# Editing a nanobody against a Rap1a immunity protein domain

The surface this nanobody covers is mostly helical, with leucines lying among charged and polar side chains and a short loop alongside. It belongs to the target, a Rap1a immunity protein domain-containing protein from Methylophaga thiooxydans. All structures and outcomes here are computed, with no binding measurements behind them.

Target sequence: MFKSSLVFIGVLYVSHSATLLAENKQCELIAGLTGDYYVQRLEGKTQQQLESETPSEFANLDFLRTIDLAINLAFSFSPDKTETEVEEMVFASCIKNQQ

Starting binder: QVQLVESGGGLVQPGGSLRLSCAASGFTLSDYSNYWVRQAPGKGPEWLSHMSAGTGYTKYTDSVKGRFTISRDNAKNTLYLQMNSLKPDDTAVYYCVAFDVFDISNEYWGQGTQVTVSS

Predicted structure:
């Protein structure tokens, strides 16, 4: 009977799931940031204002690239979309691009 | 064919100046987010300056603010870094980088150009 085989399967599943969770977390971050910037756009901030407000003092390249991506995406949507619609569309696109 | 080619590096004394160029071909630089990044021996990459896609808004890391100036000539599809008041700590390989602002997986890096600041 056998739990040893299930432990091997569980380990592979957990490793595969951890990789998928890491990819999902990156795409969740990008989608959430895009949604936040999109709301600020609807409230009247310009793209240049958001770019100037980005904290850069301790930023690394990956952070700045992620912010840069999120701001540009936020200004690419028709303004009749909800924040949730924007977040869902960005997440789906991000997941698709990583395949 | 997409390419970024840096030039203008070399040996310079402390206090001197250099101007780096990055010629892009196969794509339009102003459609991408443009960065200058350097890597000193034994260190990870350090971003220096950024010019945003579209708006061209510029940012600098604190260690180069006031000494370095990023600019772009869209007609020549070329990015520049003017480096003044150079210090030995500025010794590194300098890279031009272009990031796609709609696709996190799409980026271009030049081959790098060596800058050495030494007496």
């Amino acid at each position: 009977m056998f739990k040893s085989s299930l432990v091997f399967i569980g380990v592979l599943y957990v490793s595969h799931s951890a990789t998928l969770l890491a990819e999902n977390k990156q795409c969740e971050l990008i989608a959430g940031l895009t949604g936040d910037y999109y709301v600020q756009r609807l409230e009247g901030k310009t793209q240049q204002q958001l770019e100037s407000e980005t904290p850069s003092e301790f930023a690394n390249l990956d952070f700045l690239r992620t912010i840069d991506l999120a701001i540009n995406l936020a200004f690419s949507f028709s303004p009749d979309k909800t924040e949730t619609e924007v977040e869902e569309m960005v997440f789906a696109s991000c997941i698709k691009n990583q395949q | 064919q997409v390419q970024l080619v840096e030039s203008g590096g070399g040996l310079v004394q402390p206090g001197g100046s250099l101007r780096l160029s990055c010629a892009a071909s196969g794509f339009t630089l102003s459609d991408y987010s443009n960065y200058w990044v350097r890597q000193a021996p034994g260190k990870g990459p350090e971003w220096l300056s950024h010019m945003s896609a579209g708006t061209g808004y510029t940012k600098y890391t604190d260690s180069v603010k006031g000494r370095f100036t990023i600019s772009r000539d869209n007609a020549k599809n070329t990015l520049y870094l003017q480096m003044n008041s150079l210090k030995p700590d500025d010794t590194a390989v300098y890279y031009c980088v272009a990031f796609d602002v709609f696709d996190i997986s799409n980026e271009y890096w030049g081959q790098g150009t060596q800058v050495t600041v030494s007496s």

Numbering is sequential along each chain and follows no antibody scheme. At the start, the binder's CDR1 loop meets target L61, L64 and D68, CDR2 gathers around target E51, and CDR3 reaches across target R65, L69, N72 and L73. Framework residues also cover target L61 and L64. Each design edits the incumbent, the best binder so far, and is compared with it.

## Y57->P, F102->L and I104->V

Binder Y57 lies against target Q48, E51 and S52, and F102 against target N72 and L73. Binder I104 touches target I30, R65 and L69, and its backbone hydrogen-bonds to that arginine. With all three replaced, the design ranks far worse and has no reliable pose. Smaller side chains may cover too little surface, but no single edit can be blamed.

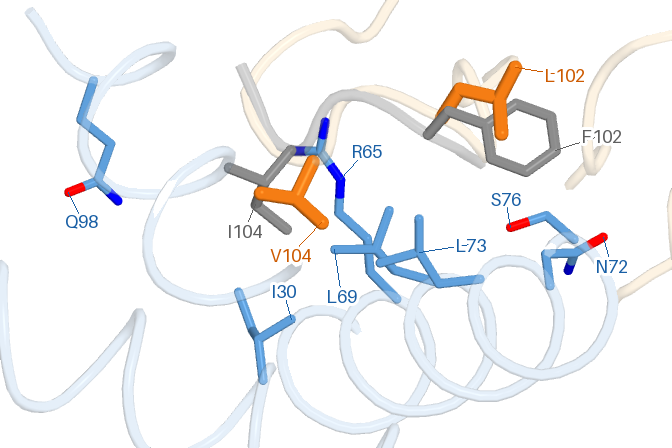
I104->V and F102->L overlaid on the incumbent's pose near target R65, L69 and L73, with old side chains gray, new ones orange and target residues blue. Each close-up shows one of several predicted models, with close polar atoms joined by dashes; the text follows the consensus of the predictions, so the two can differ.

## S52->T

Binder S52 hydrogen-bonds to target E51, and threonine adds a methyl beside its hydroxyl. Predicted binding is weaker. T52 keeps the bond and rests against E51, while binder I104 loses its packing against target R65. A local gain may therefore carry a cost elsewhere.

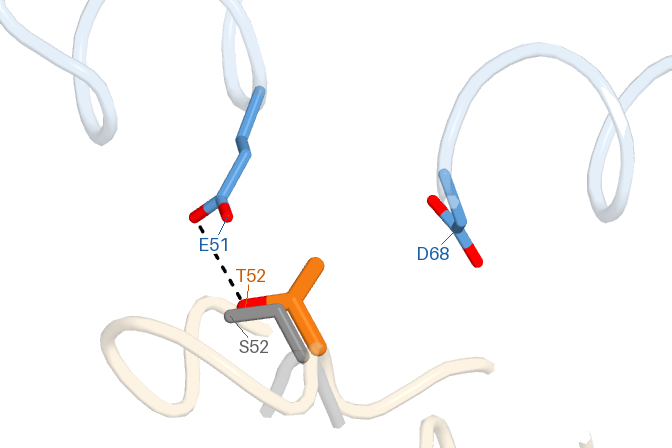
S52->T with target E51 and D68.

## V101->P and I104->P

Prolines replace binder V101, which touches target N72, and I104, which meets target I30, R65 and L69. The modelled interaction gets much weaker, with no dependable placement. Proline restricts the backbone and lacks an amide hydrogen, so the pair may distort CDR3, though their effects cannot be separated here.

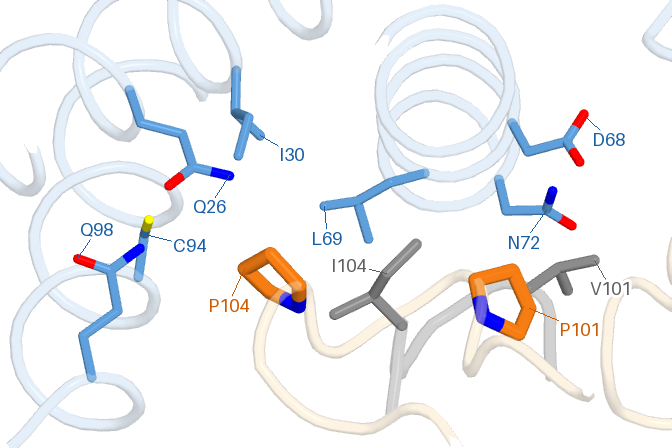
I104->P and V101->P near target I30, L69 and N72.

## V101->T

Binder V101, against target N72, trades a methyl for a hydroxyl. This design ranks better and becomes the incumbent. T101 still touches N72 and now hydrogen-bonds to it, although binder F102 loses its contact there. The likely benefit is a polar partner for the target's amide with little change in size.

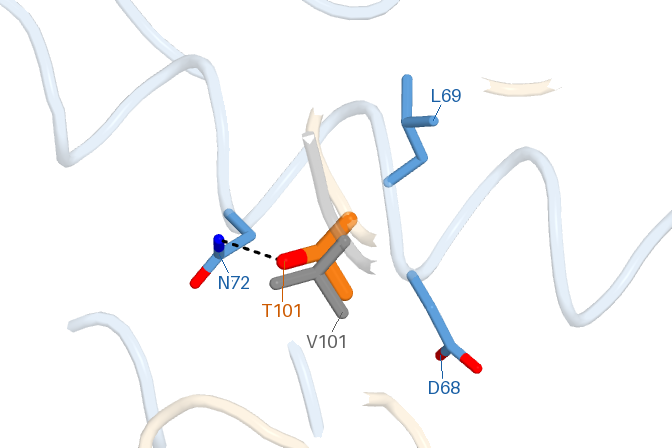
V101->T beside target D68, L69 and N72.

## I104->L

In the incumbent, binder I104 sits among target Q26, I30, R65 and L69. Leucine has the same volume but branches farther from the backbone. The design is predicted to bind far more weakly, and its pose is uncertain. Side-chain shape seems to matter, at least with the present neighbours.

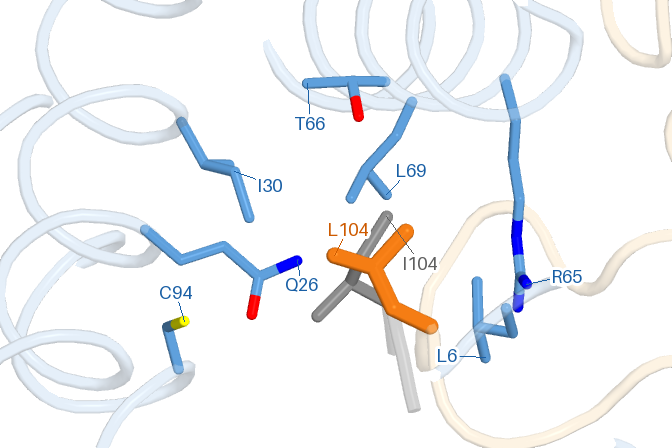
I104->L among target Q26, I30, R65 and L69.

## Y57->V and I104->L

The same leucine edit now accompanies removal of the binder ring covering target Q48, E51 and S52. Predicted binding is much weaker, and no trustworthy pose emerges. Because I104->L alone does comparable harm, this says little about valine.

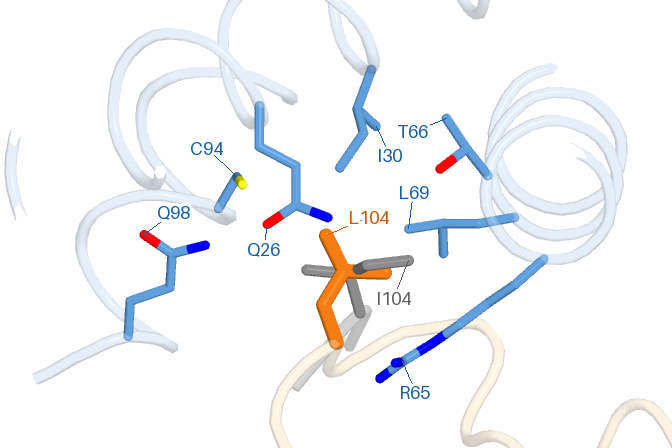
I104->L with target I30, R65 and L69.

## Y35->R and F102->Y

Binder Y35 touches target L61 and L64 and hydrogen-bonds to target D68, while binder F102 rests on target L73 and S76. The pair of edits ranks far worse, leaving the placement unresolved. Arginine may suit the leucines poorly or repel target R65, but the added hydroxyl at binder position 102 could also contribute.

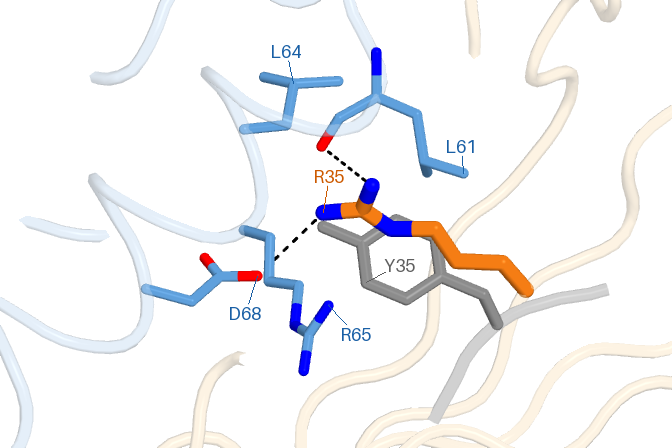
Y35->R near target L61, L64, R65 and D68.

## S33->N

Binder S33 sits against target D68 and hydrogen-bonds to it. With asparagine, the modelled interaction gets far weaker and no pose is convincing. Both residues are polar, so the longer amide probably cannot fit where the small hydroxyl does.

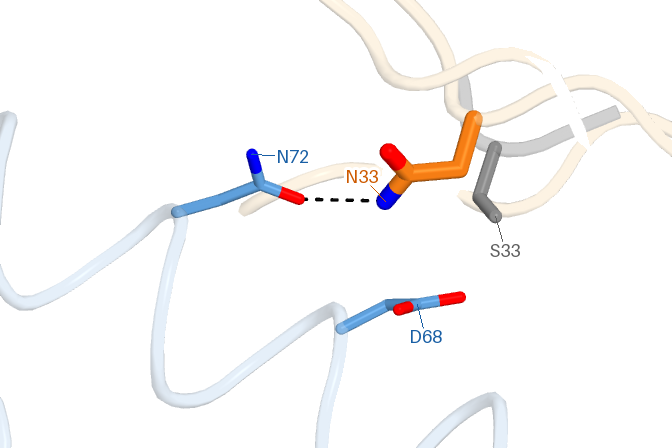
S33->N beside target D68 and N72.

## S52->T and T101->P

Binder S52 hydrogen-bonds to target E51, and T101 to target N72. Edited together, they give a design predicted to bind more tightly, and both edits are carried forward.

T52 keeps its bond and adds packing against E51, while P101 touches N72 without a hydrogen bond. Binder K59 gains a bond to the backbone of target S52, and binder F102 regains target N72, though binder S33, Y35 and W47 each give up a contact. Proline may hold CDR3 in a useful shape. Since S52->T ranks worse alone in the starting binder, the gain could come from proline or from the combination.

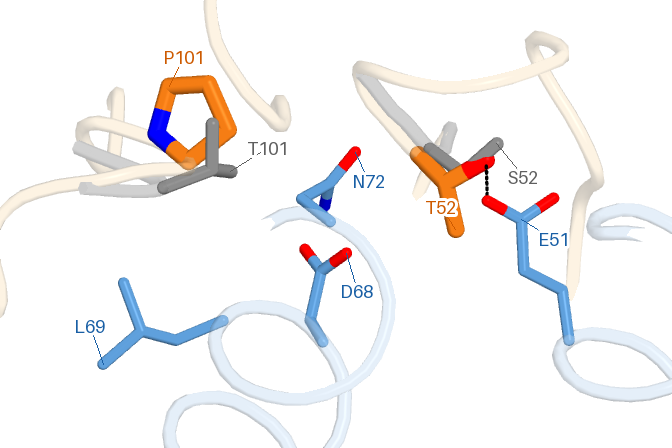
T101->P and S52->T with target E51, D68 and N72.

## K59->A, F99->G and I104->L

Binder K59 hydrogen-bonds to the backbone of target S52 and T54. Binder F99 lies on target L61 and R65, and I104 on target I30, R65 and L69. Predicted binding is stronger, making this triple edit the incumbent.

Binder A59 has no lasting contact and G99 only grazes target R65. L104 keeps the backbone bond and touches target R65 and L69. Binder Y35 now reaches R65 too, while binder V37 and D103 lose contact with target L61 and N97, respectively. Leucine is very costly alone, so its context evidently matters. Removing the F99 ring may let CDR3 settle differently, although no design isolates that effect.

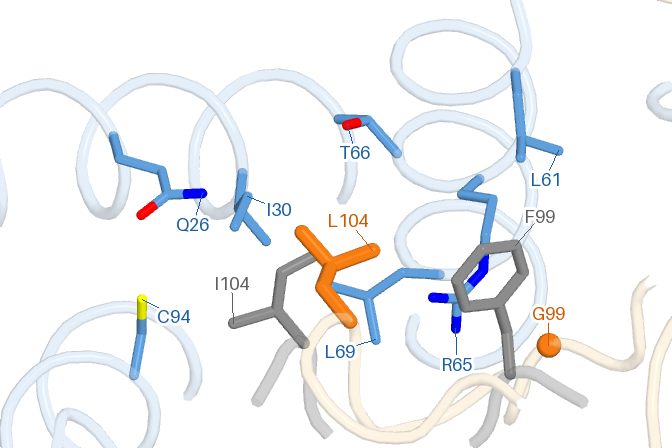
I104->L and F99->G near target L61, R65 and L69.

## V97->I, G99->Q and P101->I

Binder V97 and G99 just brush target L61 and R65, respectively, and P101 touches target N72. Enlarging all three makes the modelled interaction much weaker, with no settled pose. Crowding or a changed loop shape could be responsible.

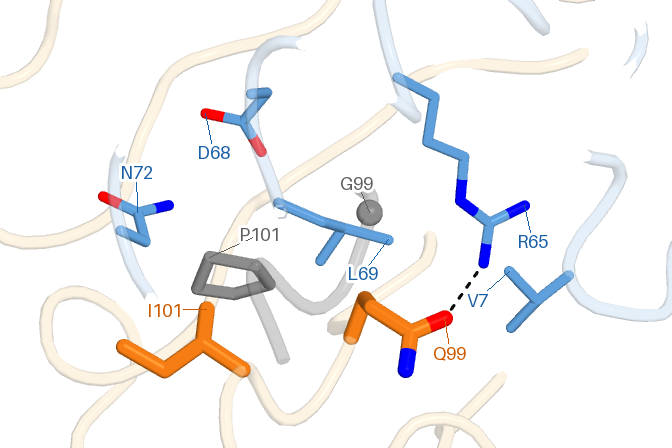
P101->I and G99->Q near target R65, D68 and N72.

## Y57->F

This edit removes the hydroxyl from binder Y57, which covers target Q48, E51 and S52. The ranking is about the same, and the incumbent keeps tyrosine. Phenylalanine touches the same residues, suggesting that the ring does the work.

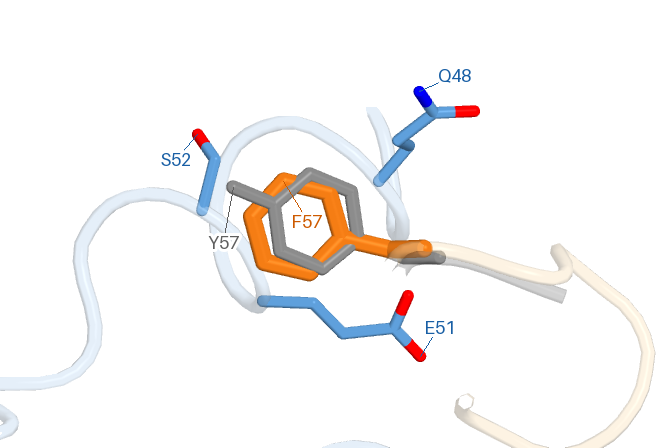
Y57->F against target Q48, E51 and S52.

## P101->L

Leucine replaces binder P101 beside target N72. The design ranks far worse and cannot be placed reliably. Valine, threonine and proline each fit here in some incumbent, so the position seems to need a compact residue.

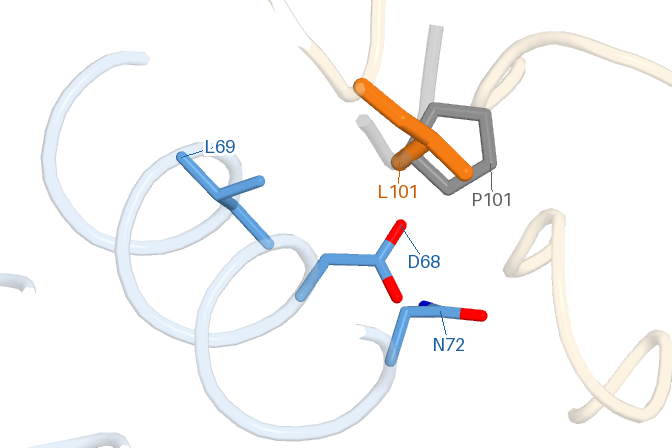
P101->L with target D68, L69 and N72.

## T55->Y, D100->W and F102->L

Binder T55 touches target Q47 and hydrogen-bonds to target E51. The backbone of binder D100 bonds to target R65, and F102 covers target N72 and L73. After these edits, predicted binding is far weaker and the pose is doubtful. The bulky new rings may crowd the interface, or the lost phenyl ring may matter.

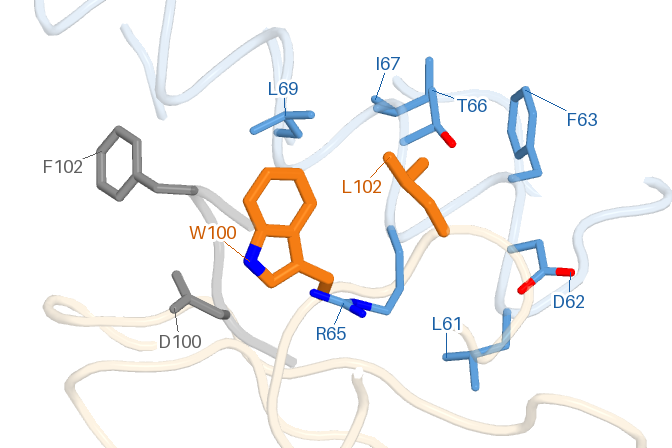
F102->L and D100->W overlaid on the incumbent's pose, with target L61, R65 and L69.

## Y35->Q, D103->Y and E107->Q

All three binder residues meet target R65: Y35 by packing, D103 through a backbone hydrogen bond and E107 through a salt bridge. The edited design is predicted to bind much more weakly and has no clear pose. Removing a ring and two negative charges plausibly leaves the arginine poorly accommodated.

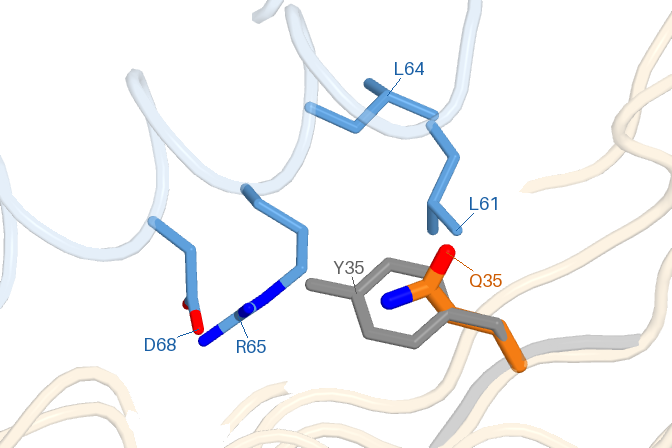
Y35->Q overlaid on the incumbent's pose near target L61, L64 and R65.

## Y35->R, Y57->V and F102->Q

Binder Y35 rests on target L61 and R65, Y57 around target E51, and F102 on target N72 and L73. Without these rings, the design ranks far worse and its placement is uncertain. Lost packing in all three loops is a likely cause, though each edit's share is unknown.

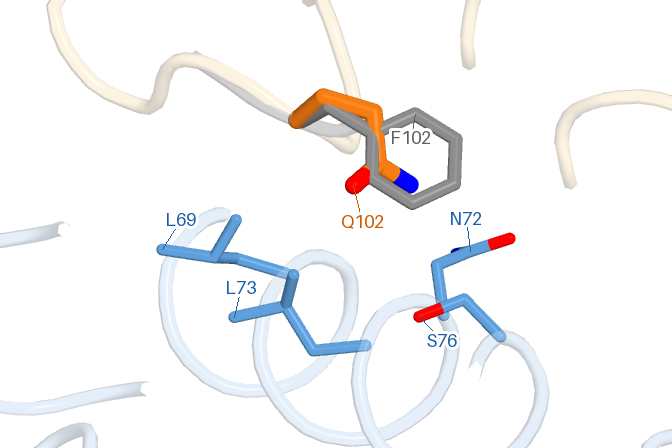
F102->Q overlaid on the incumbent's pose near target N72, L73 and S76.

## T52->S and G99->F

Binder T52, bonded to target E51, and G99, at the edge of target R65, return to their starting identities. The modelled interaction gets far weaker, with no credible pose. This again pairs F99 with L104 in the binder, supporting the idea that they conflict, although serine may contribute.

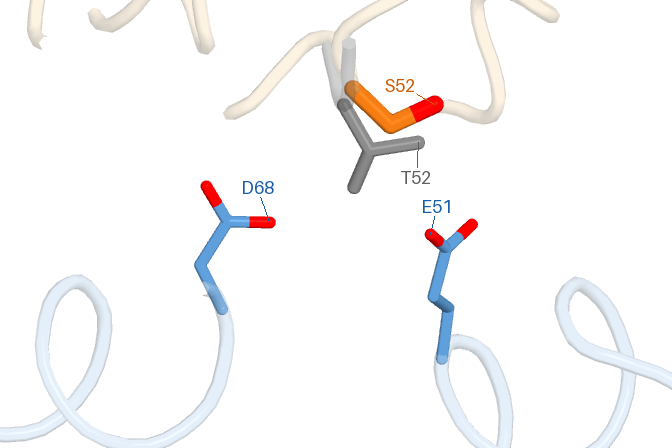
T52->S overlaid on the incumbent's pose beside target E51 and D68.

## V97->S and D100->S

Binder V97 lightly touches target L61, and D100 bonds through its backbone to target R65. With two serines, predicted binding is much weaker. S100 keeps that bond and S97 makes no persistent contact, while binder W47 loses target A59 and binder Y57 loses target Q48. The local contacts hardly explain so large a drop; reduced support for the loop or lost charge near R65 might.

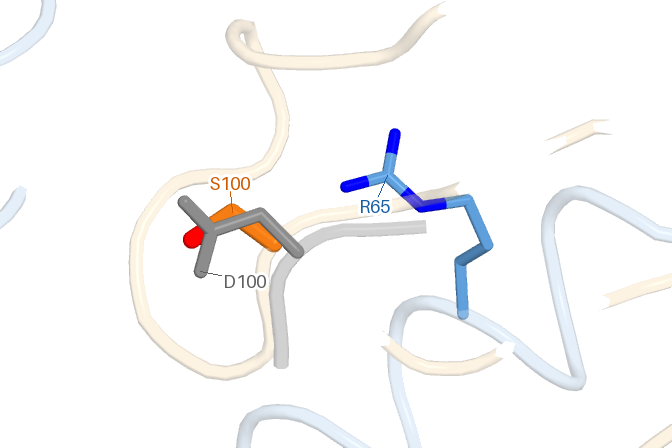
D100->S beside target R65.

## T52->S, Y57->V and G99->F

Binder T52 and Y57 both touch target E51, and G99 skims target R65. This combination ranks far worse and yields no reliable pose. The two reversions are already very costly without Y57->V, so valine's own effect remains unknown.

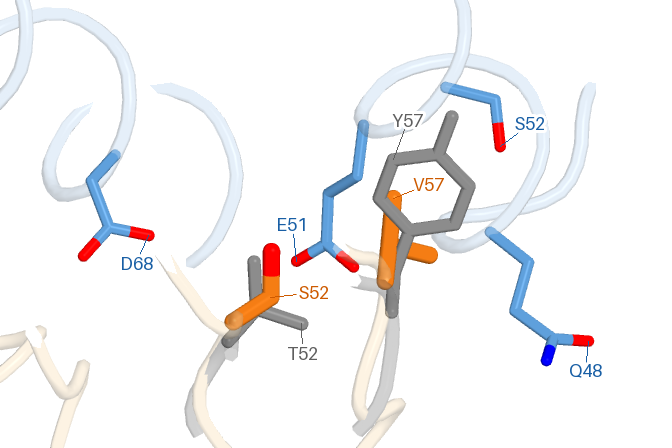
Y57->V and T52->S with target Q48, E51 and S52.

## The resulting binder

The best design carries S52->T, K59->A, F99->G, V101->P and I104->L. It ranks far better than the start, and its interface is predicted with confidence.

Final sequence: QVQLVESGGGLVQPGGSLRLSCAASGFTLSDYSNYWVRQAPGKGPEWLSHMTAGTGYTAYTDSVKGRFTISRDNAKNTLYLQMNSLKPDDTAVYYCVAGDPFDLSNEYWGQGTQVTVSS

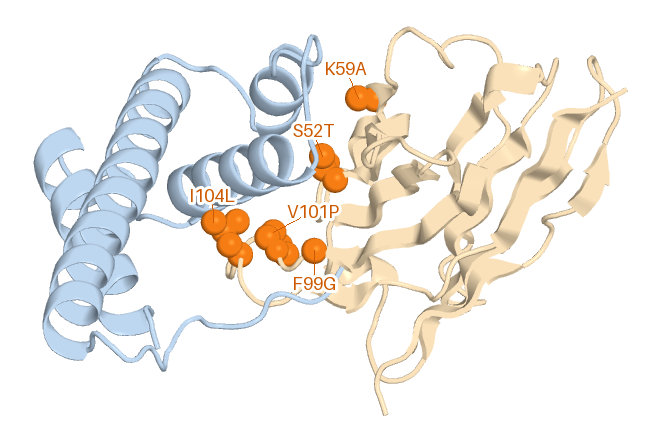
The whole final complex, with the target pale blue, the binder pale orange and side chains that differ from the start as orange spheres.

## What this target wants

The predictions favor a binder that surrounds target R65, using backbone hydrogen bonds from positions 100, 103 and 104, a salt bridge from E107, and packing from Y35 and L104. They favor small hydroxyl residues facing the target's acids: binder S33 at D68, and binder T52 and T55 at E51. Binder aromatics Y35, W47, F102 and W109 cover the target's leucines, while either tyrosine or phenylalanine serves at binder position 57. Opposite target N72, position 101 does best with a compact residue such as threonine or, alongside T52, proline.

The predictions disfavor asparagine at binder position 33, leucine at 101, and combinations that strip away interface rings or the acids near target R65. They also disfavor binder L104 paired with F99. That leucine is favored only in the company of binder G99 and A59, so those edits are best kept together.